# Mutating a minibinder against the UPF0102 protein CK501_12195

The target is CK501_12195, a UPF0102 family protein from Halomonadaceae. Its binding site consists of an arginine-rich helical surface with adjoining loops and strands. The starting binder is a helical protein of 77 residues.

Target sequence: MDTRSQGRHAETAGADYLESRGLRILERNFNCRAGEIDLIGHDGESLVFIEVRARQEDALVDGATSVDERKRRKLIRAARFYLHRNGLNDCFCRFDMLAVTITREHHYEFEWITNAFDATP

Starting binder: HLSEQEKKNRELVEEGRRKIAEKLEELKKQGIKDEREVNQKVIDILIKYIDLLHDSDKDPADDFGDEVDDEVLAFVQ

Modelled complex:
Amino acid sequence: MDTRSQGRHAETAGADYLESRGLRILERNFNCRAGEIDLIGHDGESLVFIEVRARQEDALVDGATSVDERKRRKLIRAARFYLHRNGLNDCFCRFDMLAVTITREHHYEFEWITNAFDATP
Amino acid sequence: HLSEQEKKNRELVEEGRRKIAEKLEELKKQGIKDEREVNQKVIDILIKYIDLLHDSDKDPADDFGDEVDDEVLAFVQ
């Protein structure tokens, strides 16, 4: 399995995991000129914008560690575009991260980090 | 020297800047300072102009977006 295919499998596994934990997936791979959002869902109270970060088990850098400032700005701006286009400006919102570790035996381990970014959409 | 698309993009960004400045002056006169509310009122303009930008080697969308974000933050503080 090549790296690109492994990445898409990790995102699909991540979406399945989030659904099993009570998130209703609204959109996958939202793209606009301002940026992109891996997953958009709703937890019954809040609209949740999710960045999926995948890594191999023995990678040097934890996939859950950081997002640079430029990428954060683009994510927040993409979220504003989504909210505007869908008429959802009054919804409670948050930004989460899903850390996905790909183990040697083709398994996935998940860490769902709620409120990973402190931002106003 | 600039490509035709880059020249058009500069004109679009400049027009967008003027419209955003006008909107912020309007909000100032109304006394509106809530960050989410200001962003909501500015985002229509930003979306319009970013969506109109032509593909080019020097795409200004990120820089324009960052500029507007900084402008809103300065406005609401």

Binder helix 2 lies against target Arg80, Phe81 and His84, and the loop that follows meets target Arg33. Binder helix 3 presents aspartates to target Arg70, Arg73, Lys74, Arg77 and Arg80.

All structures and effects described here are computed predictions, not measurements. Each variant is compared with its parent, the best design so far, and its mutations are carried forward only if it improves on that parent.

## 1. Leu53Glu

Leu53Glu is predicted to bind far worse. In the parent, this loop residue hydrogen-bonds to target Arg33 through its backbone, but the variant cannot be placed reliably on the target. A nearby arginine is thus no guarantee that an acid will help.

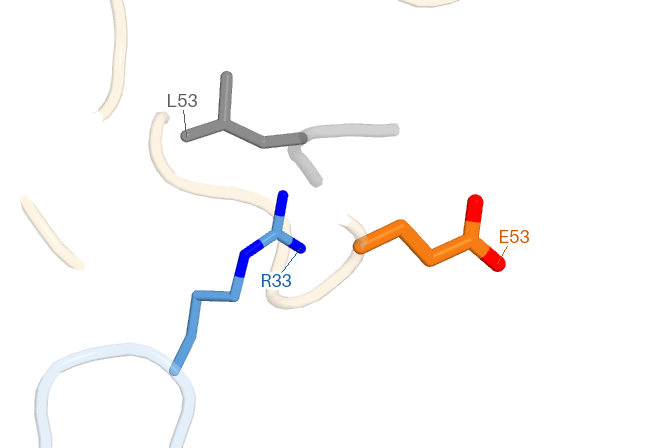
Leu53Glu is overlaid on the parent's pose near target Arg33, with the old side chain gray, the new one orange and the target blue. Only one of the repeated predictions is pictured each time, with dashes for its possible hydrogen bonds; the text follows the consensus of the predictions, so the two can differ.

## 2. Asp62Glu

Asp62Glu leaves computed binding about the same. The longer acid on helix 3 retains its salt bridge with target Lys74 and adds one with Arg70, while packing elsewhere shows both gains and losses. Either acid appears to suit this position, and Asp62 stays.

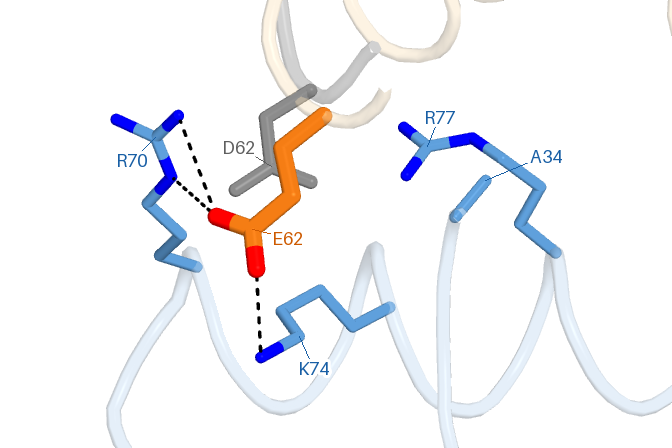
Asp62Glu is shown with target Arg70, Lys74 and Arg77.

## 3. Leu53Gln

With Leu53Gln, computed binding goes down sharply. The model again finds no dependable arrangement, so the backbone bond to target Arg33 cannot be assessed. Because glutamine is neutral, charge alone cannot explain both results at position 53. Loss of hydrophobic character is a plausible shared cause.

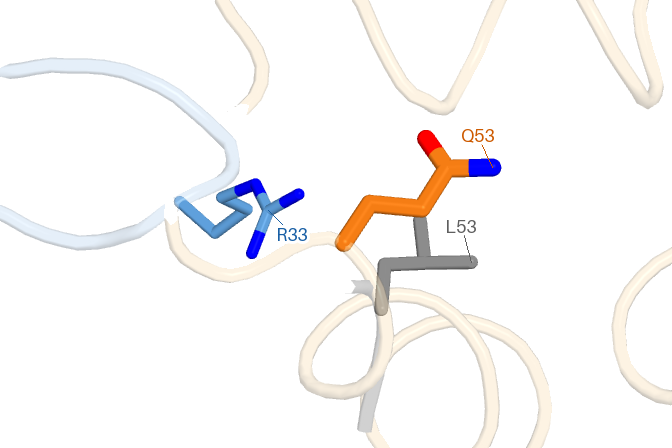
Leu53Gln is overlaid on the parent's pose beside target Arg33.

## 4. Ala61Met

Ala61Met is expected to hurt. The alanine on helix 3 only grazes target Arg33, whereas methionine rests against both Arg33 and Ala34. However, binder Ile43 and Asp44 lose packing with target His84, as does binder Asp62 with target Lys74. The added bulk may gain local contact at the expense of the wider fit.

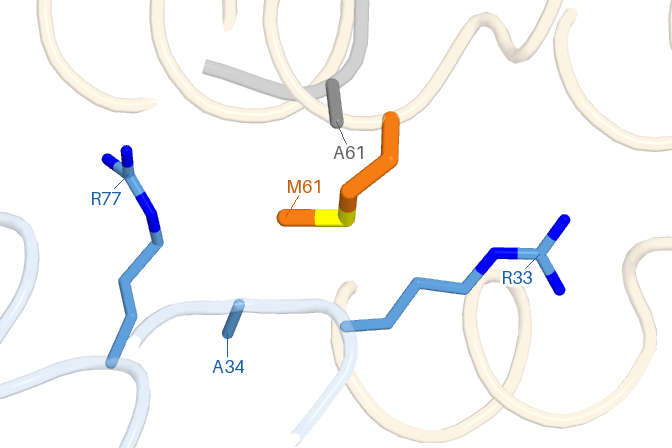
Ala61Met appears with target Arg33, Ala34 and Arg77.

## 5. Glu35Met and Ile50Val

Together, Glu35Met and Ile50Val are predicted to destabilize the complex. On helix 2, residue 35 leaves target Thr120, while Val50 maintains contact with target Arg33. The binder shifts, and its Arg36 and Gln40 lose their hydrogen bonds to the backbone of target Asn89. New salt bridges elsewhere apparently do not compensate, though neither mutation can be blamed individually.

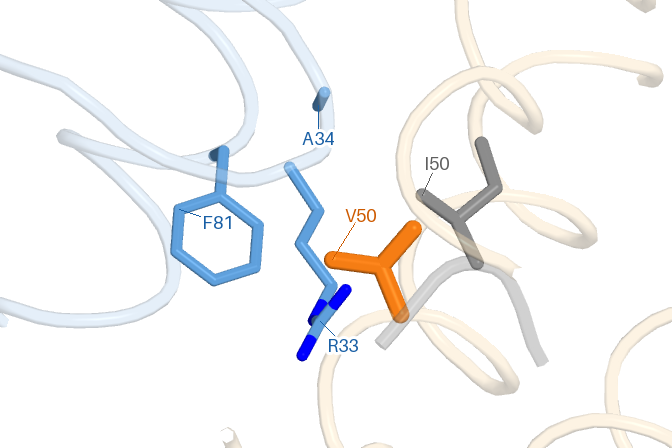
Ile50Val is drawn with target Arg33, Ala34 and Phe81.

## 6. Glu35Lys and Leu53Ile

The variant carrying Glu35Lys and Leu53Ile is much less likely to bind, by the model. The original residues contact target Thr120 and Arg33, respectively, and no credible complex emerges once they are replaced. A charge reversal near a basic surface could be costly, but its effect is not separated from that of the loop mutation.

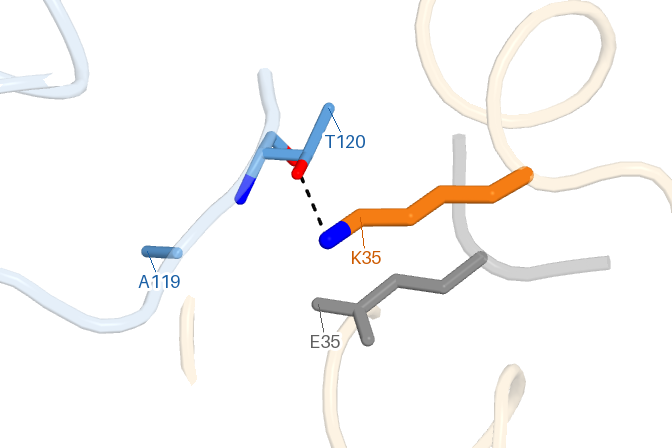
Glu35Lys is shown near target Ala119 and Thr120.

## 7. Asp66His

Computed binding goes down with Asp66His. The aspartate on helix 3 forms salt bridges with target Arg70, Arg73 and Arg77, whereas histidine merely lies against Arg70. Binder Asp69 also loses its bridge to target Arg80. A largely neutral side chain is probably a poor substitute for a carboxylate amid so much positive charge.

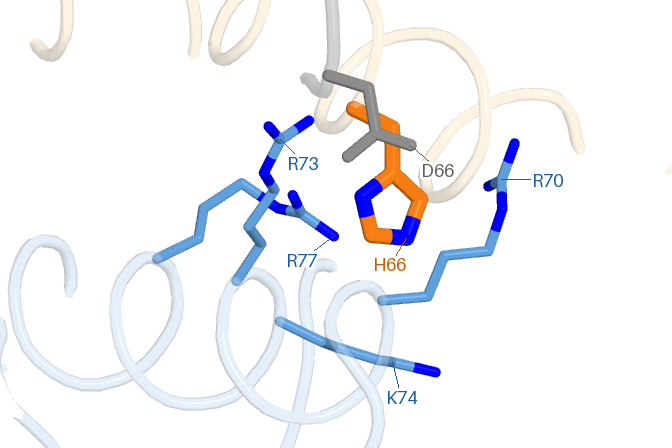
Asp66His appears among target Arg70, Arg73, Lys74 and Arg77.

## 8. Asp69Glu

Asp69Glu makes little difference to predicted binding. This helix 3 acid keeps its salt bridge with target Arg77 and exchanges Arg80 for Arg73. The cluster of flexible arginines seems able to accommodate either length of acid. The parent retains Asp69.

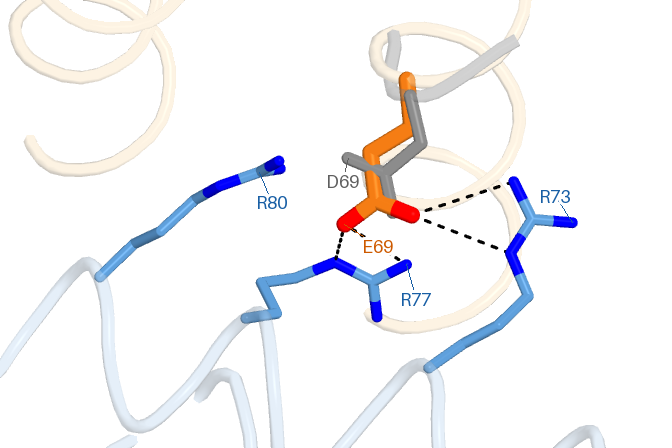
Asp69Glu is drawn with target Arg73, Arg77 and Arg80.

## 9. Arg36Trp and Asp66Gln

Combining Arg36Trp with Asp66Gln is expected to hurt. Arg36, on binder helix 2, hydrogen-bonds to the backbone of target Asn89 and Cys91, and tryptophan gives up those bonds to lean on target Arg80. Gln66 only brushes target Arg73 and Arg77, forming none of the aspartate's salt bridges. Either loss of polar contacts could account for the result.

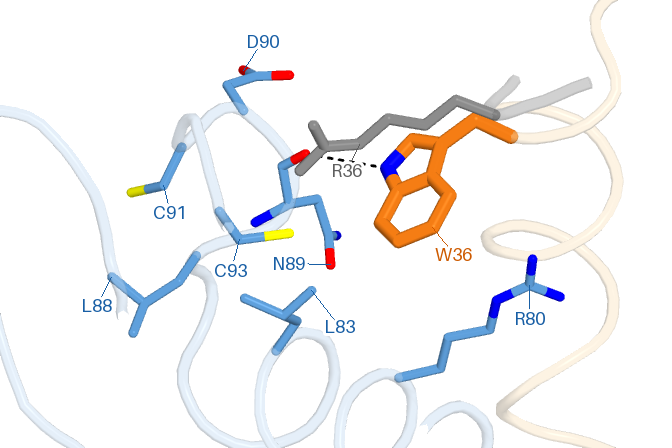
Arg36Trp is shown with nearby target residues, including Arg80, Asn89 and Cys91.

## 10. Ile43Phe and Asp70Ile

With Ile43Phe and Asp70Ile, the design is predicted to bind worse. On helix 2, Phe43 touches the same target residues as isoleucine: Arg80, Phe81 and His84. On helix 3, Ile70 forfeits the salt bridge to target Arg73 and finds no lasting partner. The missing charge is a reasonable suspect, but the larger ring may also contribute.

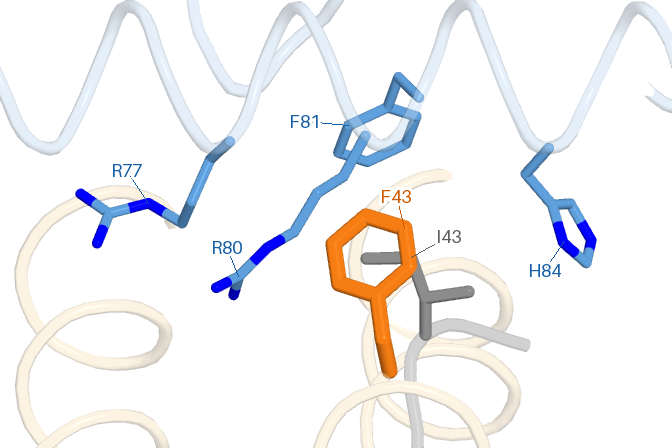
Ile43Phe appears with target Arg77, Arg80, Phe81 and His84.

## 11. Ile50Trp

Ile50Trp is predicted to destabilize the complex severely. Isoleucine sits against target Arg33, and with tryptophan the binder's placement becomes uncertain. The indole may be too large for this part of the interface, although there are no reliable contacts to confirm it.

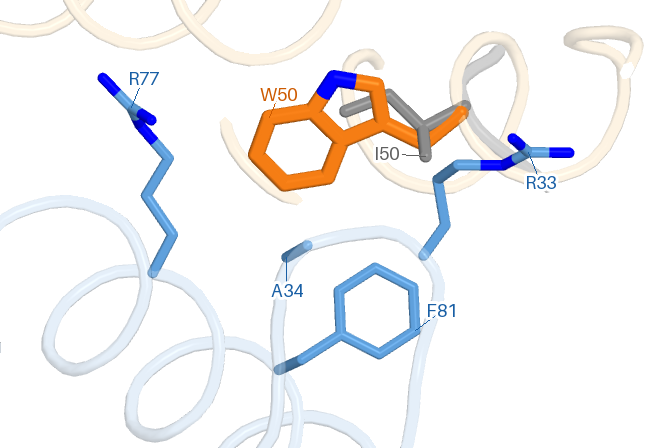
Ile50Trp is drawn with target Arg33, Ala34, Arg77 and Phe81.

## 12. Leu46Phe

Computed binding goes up with Leu46Phe. Leucine on helix 2 contacts target Arg77, and phenylalanine reaches Phe81 as well. Binder Asn39 also gains a hydrogen bond to the backbone of target Thr120 and packing against Pro121. An aromatic ring can pair favorably with both arginine and another ring, which may seat the helix better. This variant becomes the parent.

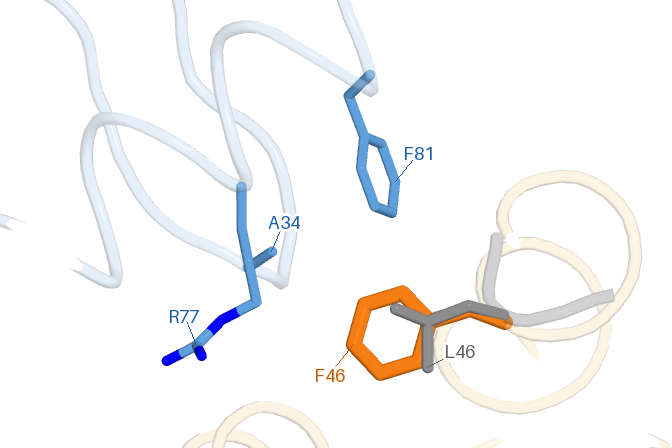
Leu46Phe is shown with target Ala34, Arg77 and Phe81.

## 13. Asn39Tyr

By the model, Asn39Tyr makes binding far less likely. Asparagine on helix 2 touches target Arg80 and Pro121 and hydrogen-bonds to the backbone of Thr120 and Pro121. Tyrosine keeps only the Arg80 contact, and binder Glu35 loses its contact with target Thr120. A compact amide appears better suited to engaging the target's C-terminal backbone.

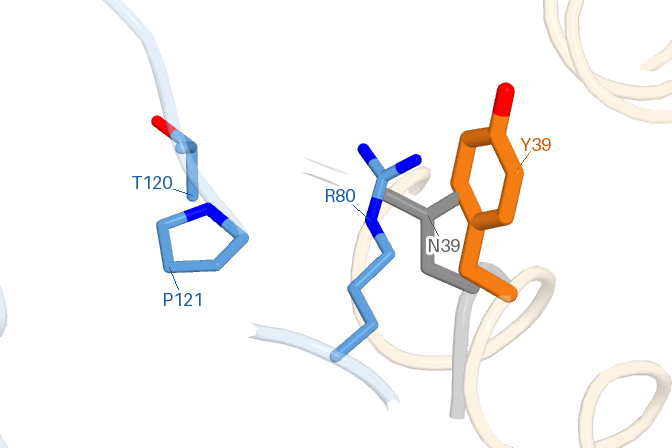
Asn39Tyr appears beside target Arg80, Thr120 and Pro121.

## 14. Asp44Lys

Predicted binding is essentially unchanged by Asp44Lys. This helix 2 position trades a hydrogen bond with target His84 for packing against it, and binder Asn39 loses the contacts it gained with Leu46Phe. Tolerance of a charge reversal suggests that the acid is dispensable here. Without a gain, the mutation is not kept.

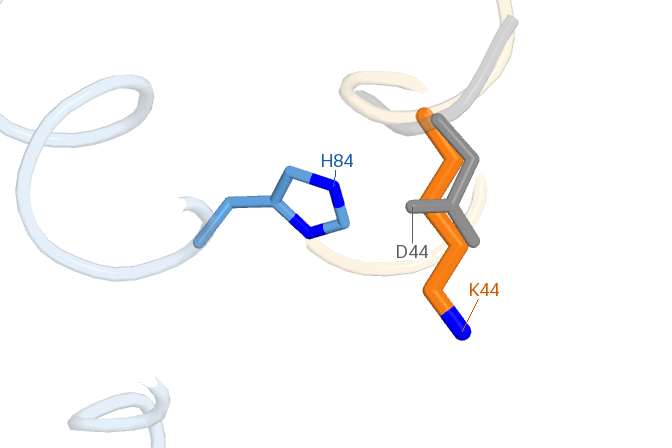
Asp44Lys is drawn next to target His84.

## 15. Leu53Asp and Gly65Glu

The pair Leu53Asp and Gly65Glu is expected to hurt greatly. Both original residues hydrogen-bond through their backbones, Leu53 to target Arg33 and Gly65 to target Arg77, and the variant yields no trustworthy complex. This agrees with the other polar replacements at 53, but a side chain at 65 might also crowd helix 3 against the target.

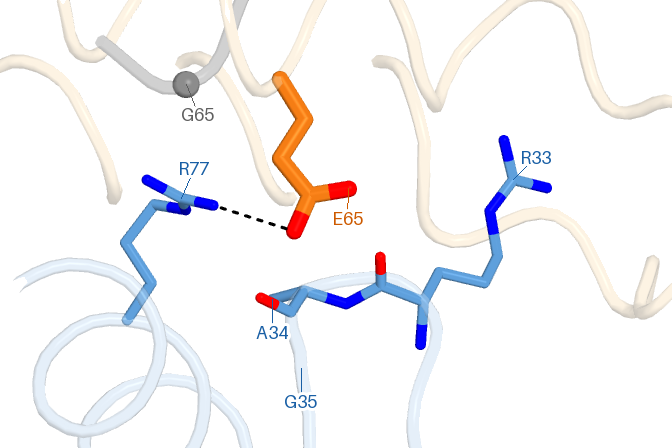
Gly65Glu is shown with target Arg33, Ala34, Gly35 and Arg77.

## 16. Ile50Arg

Ile50Arg lowers computed binding steeply. In the current parent, isoleucine nestles against target Arg33, Ala34 and Phe81. Arginine adds hydrogen bonds with Arg33, but loses the other partners and brings two positive charges close together. Repulsion and lost nonpolar packing probably outweigh the new bonds.

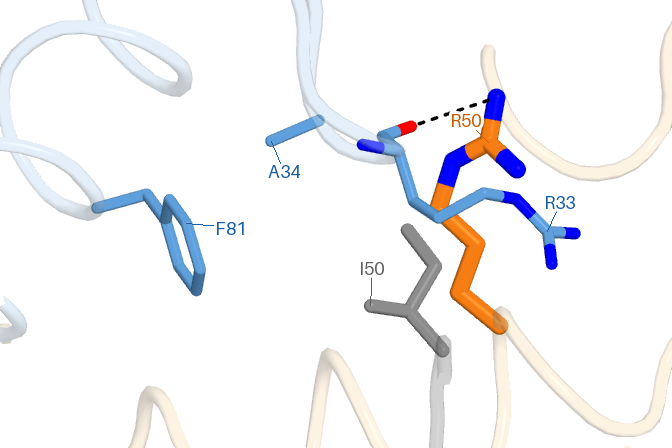
Ile50Arg appears with target Arg33, Ala34 and Phe81.

## 17. Ile50Val and Leu53Ile

Ile50Val with Leu53Ile is predicted to stabilize the complex, and both are kept. Val50 contacts only target Arg33, and Ile53 replaces the backbone bond to that arginine with a glancing touch. Meanwhile, binder Phe46 and Ile47 gain packing against target Ala34, suggesting that helix 2 settles more snugly.

Neither mutation can take sole credit. Each appeared earlier in a variant predicted to bind worse, paired with a mutation at Glu35 and without Phe46, so either difference could explain the contrast.

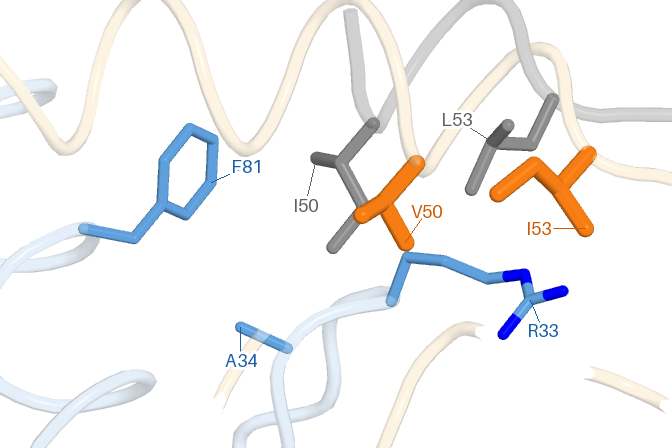
Ile50Val and Leu53Ile are drawn with target Arg33, Ala34 and Phe81.

## The final design

The best design overall is variant 17, which carries Leu46Phe, Ile50Val and Leu53Ile. It is predicted to bind far better than the starting design, and its interface is modelled with confidence.

Final binder: HLSEQEKKNRELVEEGRRKIAEKLEELKKQGIKDEREVNQKVIDIFIKYVDLIHDSDKDPADDFGDEVDDEVLAFVQ

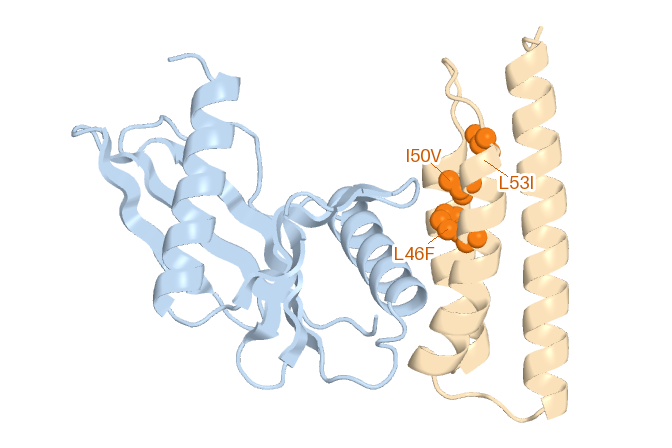
The final complex shows the target in pale blue, the binder in pale orange and the side chains that differ from the start as orange spheres.

## What this target wants from a binder

The predictions favor a hydrophobic face on binder helix 2, made of Ile43, an aromatic residue at 46, Ile47 and a compact aliphatic residue at 50. This face covers target Phe81, Ala34 and their neighbors. Earlier in the helix, they favor hydrogen-bonding side chains: Arg36 and Gln40 for the target loop around Asn89, and Asn39 for the target's C-terminus.

On binder helix 3, the favored design uses acids at 62, 63, 66, 69 and 70 to meet the target's basic helix, with glutamate also tolerated at 62 or 69. In the binder loop, Asp55 and Asp59 pair with target Arg33, and the predictions favor leucine or, in the final context, isoleucine at 53.

They disfavor polar residues at binder position 53, great bulk or positive charge at 50, tyrosine at 39, methionine at 61 and loss of the acid at 66. Mutations at 35, 36, 43, 65 and 70 also call for caution, although the evidence against them comes only from paired changes.